# Mutating a minibinder against a bacterial OsmC-like protein

Target, an OsmC-like protein (possibly a single domain): MSMSKSNIRRYEAKAQTTNTFGRVLCSCRNHHFIVDGPVQNGCPGEEVTPGEYFLAGIAACGVELLQVLAHQEETHLKSVNVDIAGEMDRSSPIHPEFTLFNSIRLKFRLEGVSIDRGQQLVESFKGR

Starting minibinder, 90 residues: GLRAIIERDVDGDLLYALAEKAGRPVDSPELMFRLFSAFLFTGVTNEELEEILKKADNAEEIRAELRKVLEAKGKSEEQIQAVTSLFNPQ

In silico complex, binder last:
Amino acid sequence: MSMSKSNIRRYEAKAQTTNTFGRVLCSCRNHHFIVDGPVQNGCPGEEVTPGEYFLAGIAACGVELLQVLAHQEETHLKSVNVDIAGEMDRSSPIHPEFTLFNSIRLKFRLEGVSIDRGQQLVESFKGR
Amino acid sequence: GLRAIIERDVDGDLLYALAEKAGRPVDSPELMFRLFSAFLFTGVTNEELEEILKKADNAEEIRAELRKVLEAKGKSEEQIQAVTSLFNPQ
């Protein structure tokens, strides 16, 4: 069963080499930013790494989701702060050609809601 | 004011094992992103994932067991479909 095209949202990004090994020029629409591979891969490791952008994307989605849900449910949410951390264990790689996170931990700090309401908001993820 | 601190810790090895058993081995950062972004927000525990891995032998059984867990947590049908569809075979 195929989905209707009216329900599809398209997101695009581009990435290309630069004159520096492991330094990547990325773009999304009219925004440009540099991504460095990590030093353990022989890359510069000075700009934000792909793994860090990956984690930041999850954290940002979490913040946005909580704000949107609280707004829709007319719950006063004063602020959201998220800390995210991931671990990669190189001694037991899951895939030989690229590194996967062995675990990711996320910590929400919500102000303006009770613990029960905060858990309800976090667990109300609607599949974006 | 009121404050809430909520922690989530997801074991990626359990997610990858479930995906592989469902016939959808994690062979790209894209699927890894989708798995972690879904399970960090569902409230499904590592213990629950481990139990599903023990009970289920294929994609259909994984989706069925996962649906039971998600229903018990009060998830909407939209949430259940979004999460369980991650275990449709390739």
């Amino acid at each position: 069963m195929s989905m209707s095209k009216s329900n599809i949202r398209r997101y695009e990004a581009k990435a290309q080499t630069t004159n520096t090994f492991g330094r990547v020029l990325c773009s999304c629409r009219n925004h440009h930013f540099i991504v460095d591979g990590p030093v353990q891969n022989g890359c510069p490791g000075e700009e934000v790494t792909p793994g860090e952008y990956f984690l930041a994307g999850i954290a940002a989605c979490g913040v946005e989701l909580l704000q949107v849900l609280a707004h829709q449910e007319e719950t006063h949410l004063k602020s959201v702060n998220v800390d995210i951390a991931g671990e990669m264990d190189r001694s037991s790689p899951i895939h030989p050609e690229f590194t996967l996170f062995n675990s990711i931990r996320l910590k929400f700090r919500l102000e303006g809601v009770s613990i029960d309401r905060g858990q309800q908001l976090v667990e109300s993820f609607k599949g974006r | 004011g009121l404050r809430a601190i909520i922690e989530r810790d997801v074991d990626g090895d359990l997610l990858y094992a479930l995906a592989e058993k469902a016939g959808r081995p994690v062979d790209s950062p894209e699927l890894m992103f989708r798995l972690f972004s879904a399970f960090l927000f569902t409230g499904v525990t590592n213990e629950e994932l481990e139990e599903i891995l023990k009970k289920a032998d294929n994609a259909e059984e994984i989706r069925a067991e996962l649906r039971k867990v998600l229903e018990a947590k009060g998830k909407s049908e939209e949430q259940i479909q979004a999460v369980t569809s991650l275990f449709n075979p390739q």

The binder's first strand paired with the target strand spanning I104 to L110. Its second helix and the following loop covered a hydrophobic surface that included target F54, I58, F101 and F125. All structures and binding effects here were computed; none were measured.

Each variant was built on, and compared with, the best design so far, called the incumbent.

## M32D

M32D was predicted to leave the binder about as potent as the starting design, which remained the incumbent. In the second helix, binder M32 had rested against target F54, L100 and F101. The shorter aspartate kept F54 and L100 but lost F101, suggesting that methionine's full reach was dispensable.

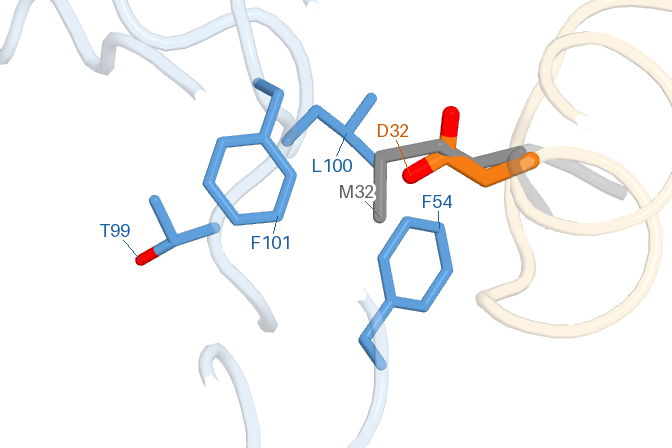
M32D is shown with the old side chain gray, the new one orange, and target F54, L100 and F101 blue. In every panel, a dashed line is a polar contact in that particular model; the discussion ignores those that don't recur across predictions.

## M32E

With M32E present, the binder's hold was predicted to tighten. Glutamate kept the packing against target F54 and L100 and hydrogen-bonded to the backbone of target F101. Being one methylene longer than aspartate probably let it reach that polar partner within an otherwise greasy patch. This variant became the incumbent.

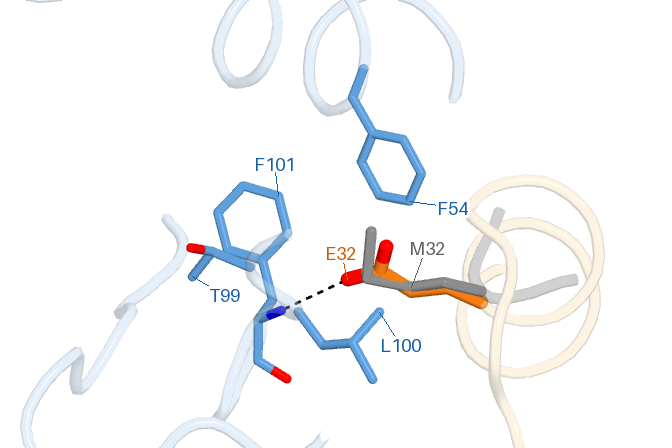
M32E is shown beside target F54, L100 and F101.

## G12S

In the modelled complex, G12S was a strongly affinity-reducing change and was dropped. Binder G12, in the first helix, had formed a backbone hydrogen bond with target N102. Serine kept it and added bonds to the backbone of target F101 and N102. However, binder Y16 lost its bond to target F101, and binder V26 left target L100. The new bonds apparently could not repay that disturbance.

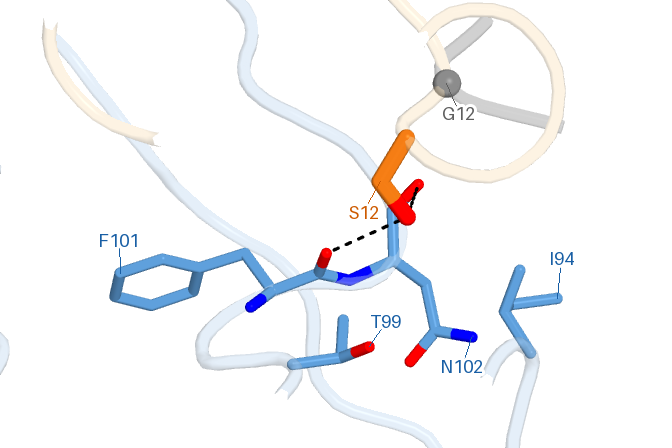
G12S is shown beside target I94, F101 and N102.

## L31R

Under L31R, predicted affinity hardly moved, and the incumbent stayed. Neither leucine nor arginine made lasting target contact from this second-helix position, which probably explains why a new charge mattered so little.

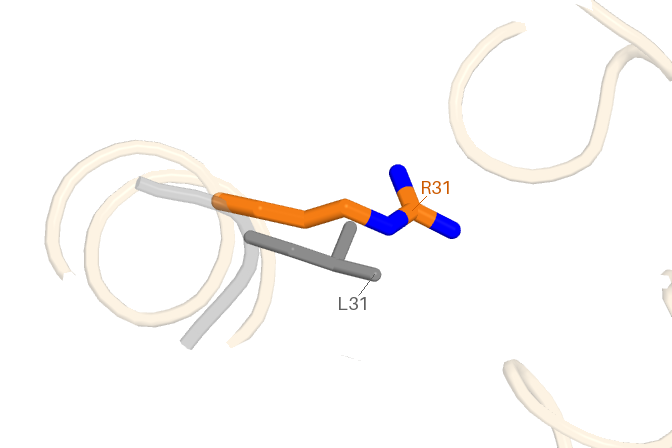
L31R is shown with no target residue near enough to draw.

## F41W

F41W was predicted to render the binder less potent and was not kept. Binder F41, in the loop after the second helix, had nestled among target I58, G62, L106, F108 and F125. Tryptophan touched the same residues, so the contacts did not explain the loss. Its larger ring may have fitted less comfortably.

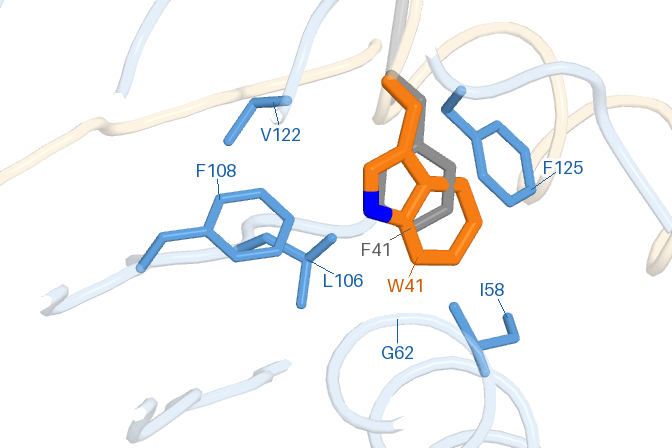
F41W is shown among target I58, G62, L106, F108 and F125.

## L2E

With L2E in place, the binder's grip was expected to hold about steady, so the incumbent stood. Binder L2, in the N-terminal loop, had touched target G112 and V113. Glutamate shifted to target V113 and S114 and bonded to the latter's backbone. Both versions kept a main-chain hydrogen bond with target G112, which may have mattered more than the side chain.

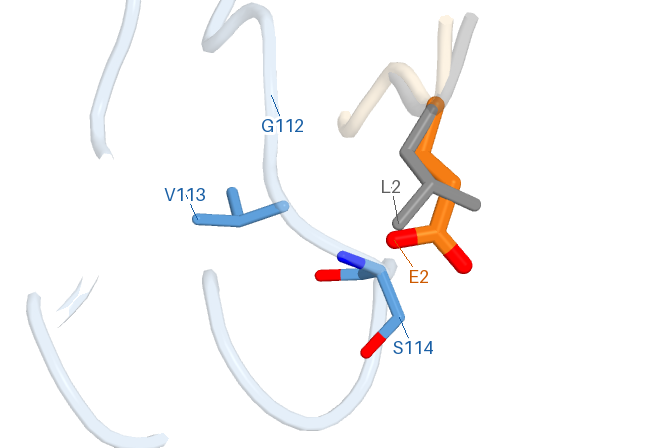
L2E is shown beside target G112, V113 and S114.

## G12Q

For the computed complex, G12Q was a change that sharply reduced affinity, and glycine stayed. Glutamine retained the backbone bond to target N102 and added packing against target I94, F101 and N102. As with serine, binder Y16 lost its bond to target F101 and binder V26 lost target L100; this time Y16 lost L100 too. A side chain here seemed to crowd the target loop away from its other partners.

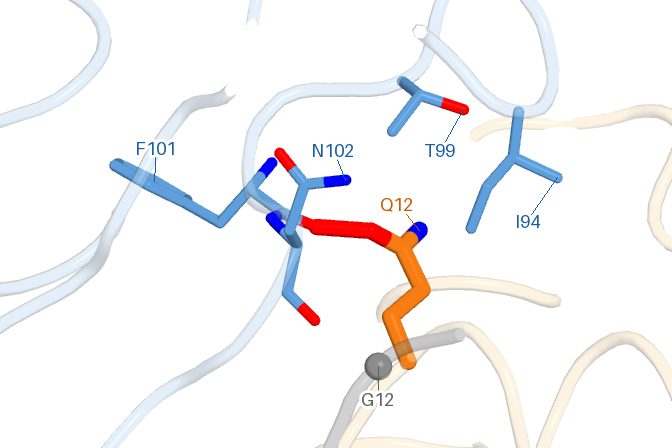
G12Q is shown beside target I94, F101 and N102.

## Q79E

Under Q79E, predicted affinity moved downward, and the mutation was discarded. Binder Q79, in the fifth helix, had bonded to the backbone of target E123 and F125 and leaned on target K126. Glutamate touched target S124 and F125 and kept only the F125 bond. Unlike an amide, a carboxylate cannot donate a hydrogen bond to a backbone carbonyl, a plausible reason for losing E123.

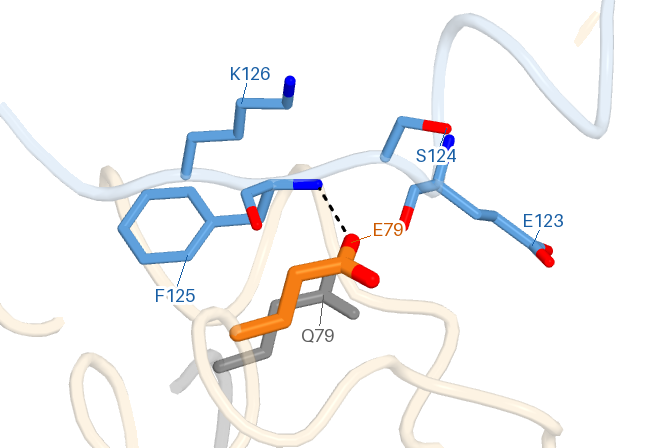
Q79E is shown beside target E123, S124, F125 and K126.

## L2N

L2N was predicted to leave the binder roughly as potent as the incumbent and was not adopted. Asparagine reproduced leucine's backbone bond to target G112 and its contacts with target G112 and V113. This again suggested a position with little side-chain preference.

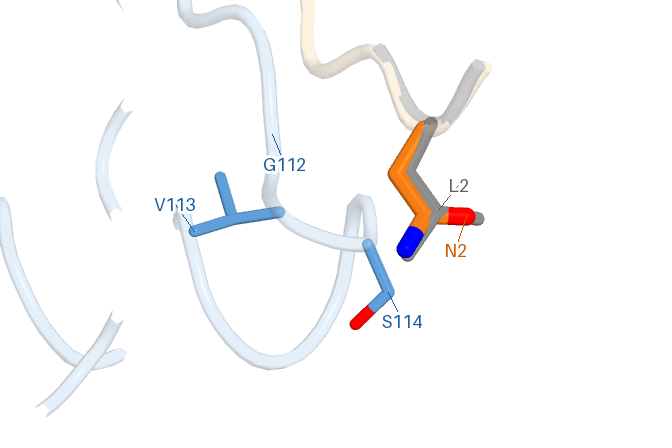
L2N is shown beside target G112, V113 and S114.

## S28A

With S28A present, the modelled hold stayed about the same, and the incumbent was retained. Binder S28, in a loop, had only grazed target F98, and alanine made no persistent contact. The hydroxyl apparently contributed little to the interface.

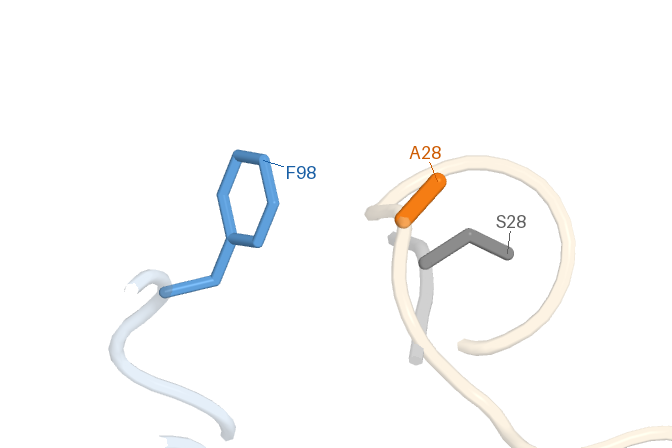
S28A is shown near target F98.

## R8K

In the modelled complex, R8K was an affinity-enhancing change. Binder R8, in the pairing strand, had made a backbone bond with target L106 and a salt bridge with target E123. Lysine kept both and also packed against target V122 and E123, perhaps because its slimmer tip sat more easily against that helix.

Other contacts shifted too: binder F41 gained a backbone bond with target S124, while binder R3 lost one with target V113, so the benefit may not have been purely local. M32E+R8K became the incumbent.

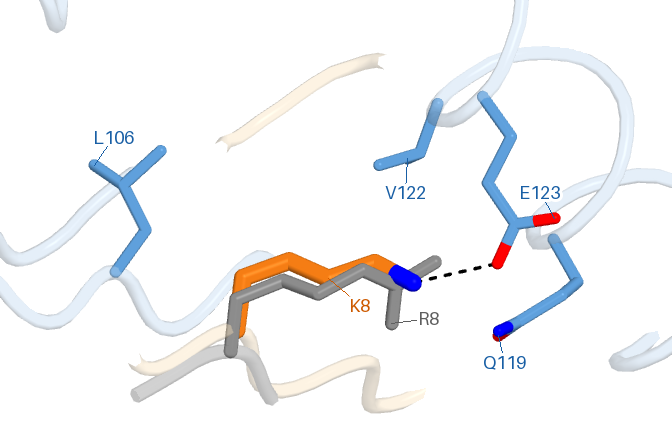
R8K is shown beside target L106, V122 and E123.

## R3K

Under R3K, computed affinity was essentially unchanged, and arginine stayed. Near the start of the strand, binder R3 only brushed target L110, E111 and V113 in the incumbent, and lysine did likewise. The swap that helped at position 8 found no comparable packing here.

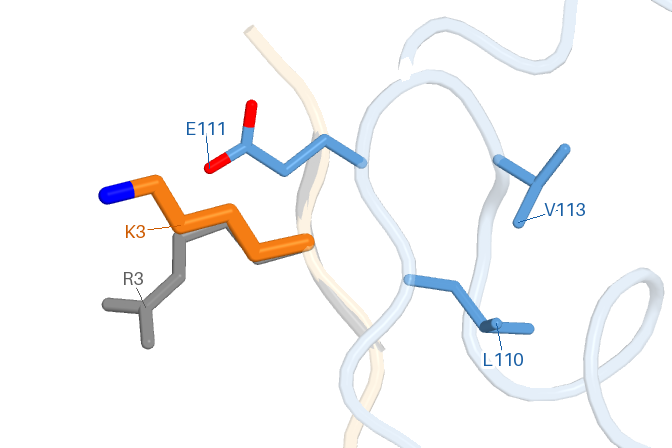
R3K is shown near target L110, E111 and V113.

## S37E

S37E was predicted to render the binder more potent. In the second helix, binder S37 had scarcely reached target I58 and F125. Glutamate lay against target C61, F125 and R128, while binder F41 gained target L65, and binder E78 and Q79 gained target K126. Binder Q79 did lose its bond to target F125.

The longer side chain probably filled unused space. Its charge may also have suited target R128, although no salt bridge was seen. M32E+R8K+S37E became the incumbent.

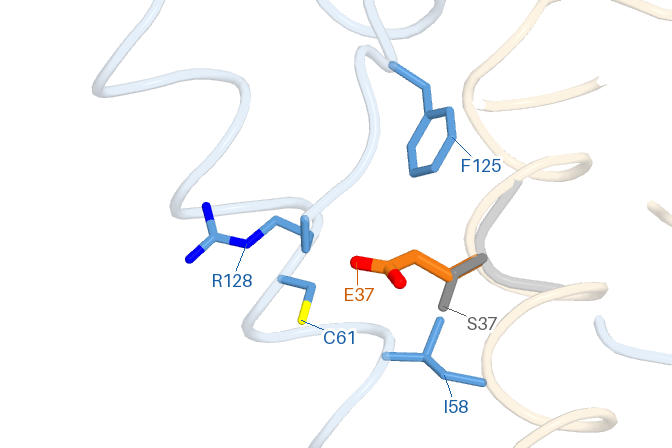
S37E is shown among target I58, C61, F125 and R128.

## L40F

With L40F present, the binder's hold was predicted to loosen greatly, so leucine stayed. Binder L40, in the second helix, had sat against target I104 and L106. The variant could not be placed reliably on the target, leaving its contacts unknown. A rigid aromatic ring may have been too bulky beside the paired strands.

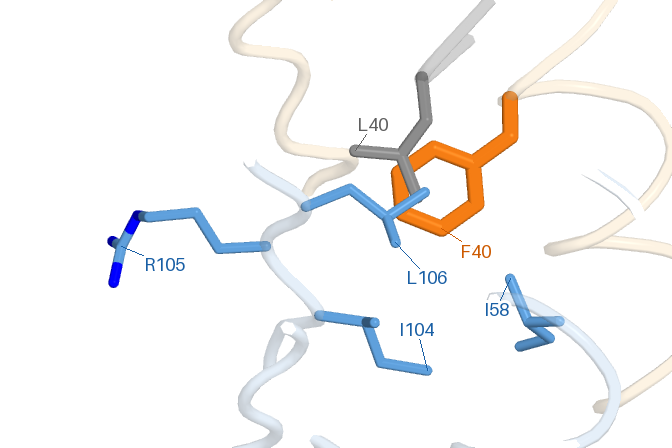
L40F is shown with target I58, I104 and L106.

## D9Y

For this complex, D9Y was predicted to be a severely affinity-reducing change and was rejected. Binder D9, in the pairing strand, had rested against target R105. No trustworthy binding arrangement emerged for tyrosine, so contacts could not settle the cause. Replacing a small acid beside arginine with a large neutral ring may have cost both fit and electrostatic attraction.

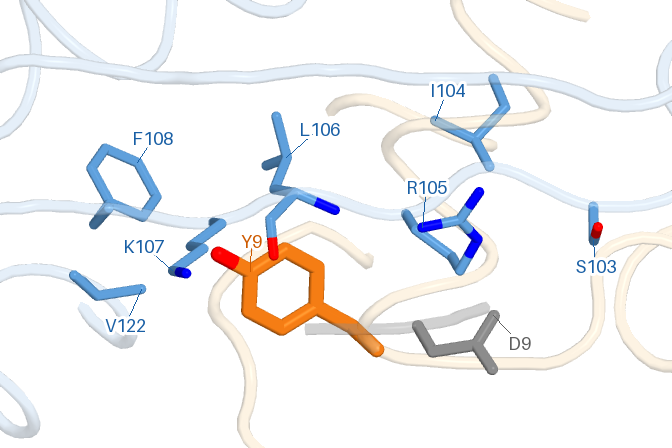
D9Y is laid onto the earlier design's pose, beside target I104, R105, L106 and K107.

## E32M

Under E32M, predicted affinity fell steeply, and glutamate was retained. Restoring methionine preserved contact with target F54 and L100 but exchanged the hydrogen bond to target F101 for packing alone. A salt bridge gained between binder R3 and target E111 did not compensate. The reversal supported the inference that glutamate's value lay in reaching the target backbone.

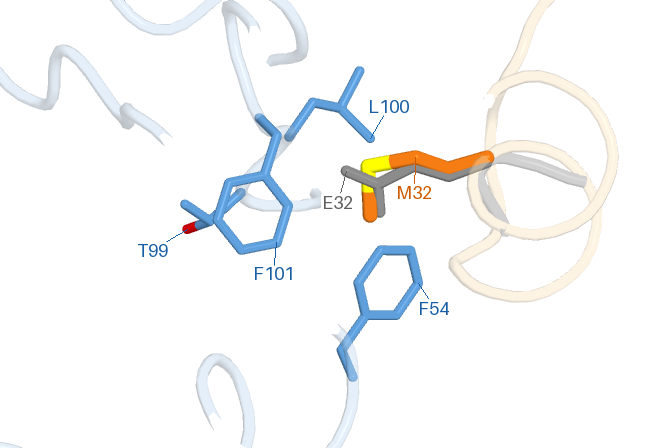
E32M is shown beside target F54, L100 and F101.

## The final design: R8K+M32E+S37E

The best design overall carried R8K+M32E+S37E. It was predicted to bind far better than the start, with a confidently modelled interface.

Final sequence: GLRAIIEKDVDGDLLYALAEKAGRPVDSPELEFRLFEAFLFTGVTNEELEEILKKADNAEEIRAELRKVLEAKGKSEEQIQAVTSLFNPQ

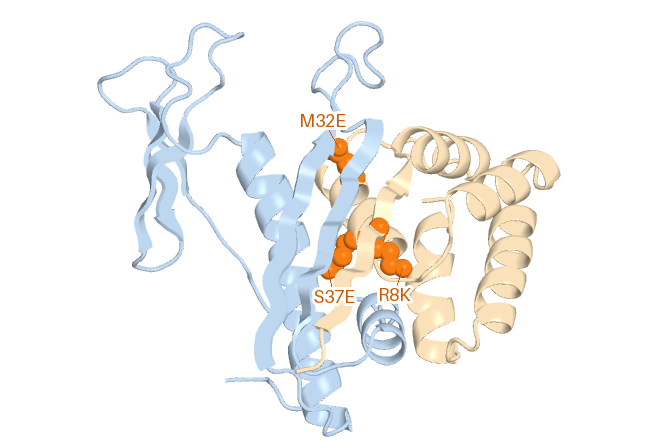
The final complex is shown with the target pale blue, the binder pale orange, and the side chains changed by R8K+M32E+S37E as orange spheres.

## What this target wants from a binder

The predictions favored a binder strand paired to the target through the backbones of A4, I6, K8 and V10, beside a hydrophobic face built from binder F33, F36, L40 and F41. Around that core they favored long, flexible, charged side chains that also packed: lysine at 8 against target V122 and E123, glutamate at 32 reaching the backbone of target F101, and glutamate at 37 against target C61, F125 and R128.

They also favored keeping binder G12 and Q79 and the small acidic D9, while the substitutions tried at binder positions 2, 3, 28 and 31 made little difference. The binder changes they disfavored were a side chain at 12, larger aromatics at 40 or 41, tyrosine at 9, glutamate at 79 and a return to methionine at 32.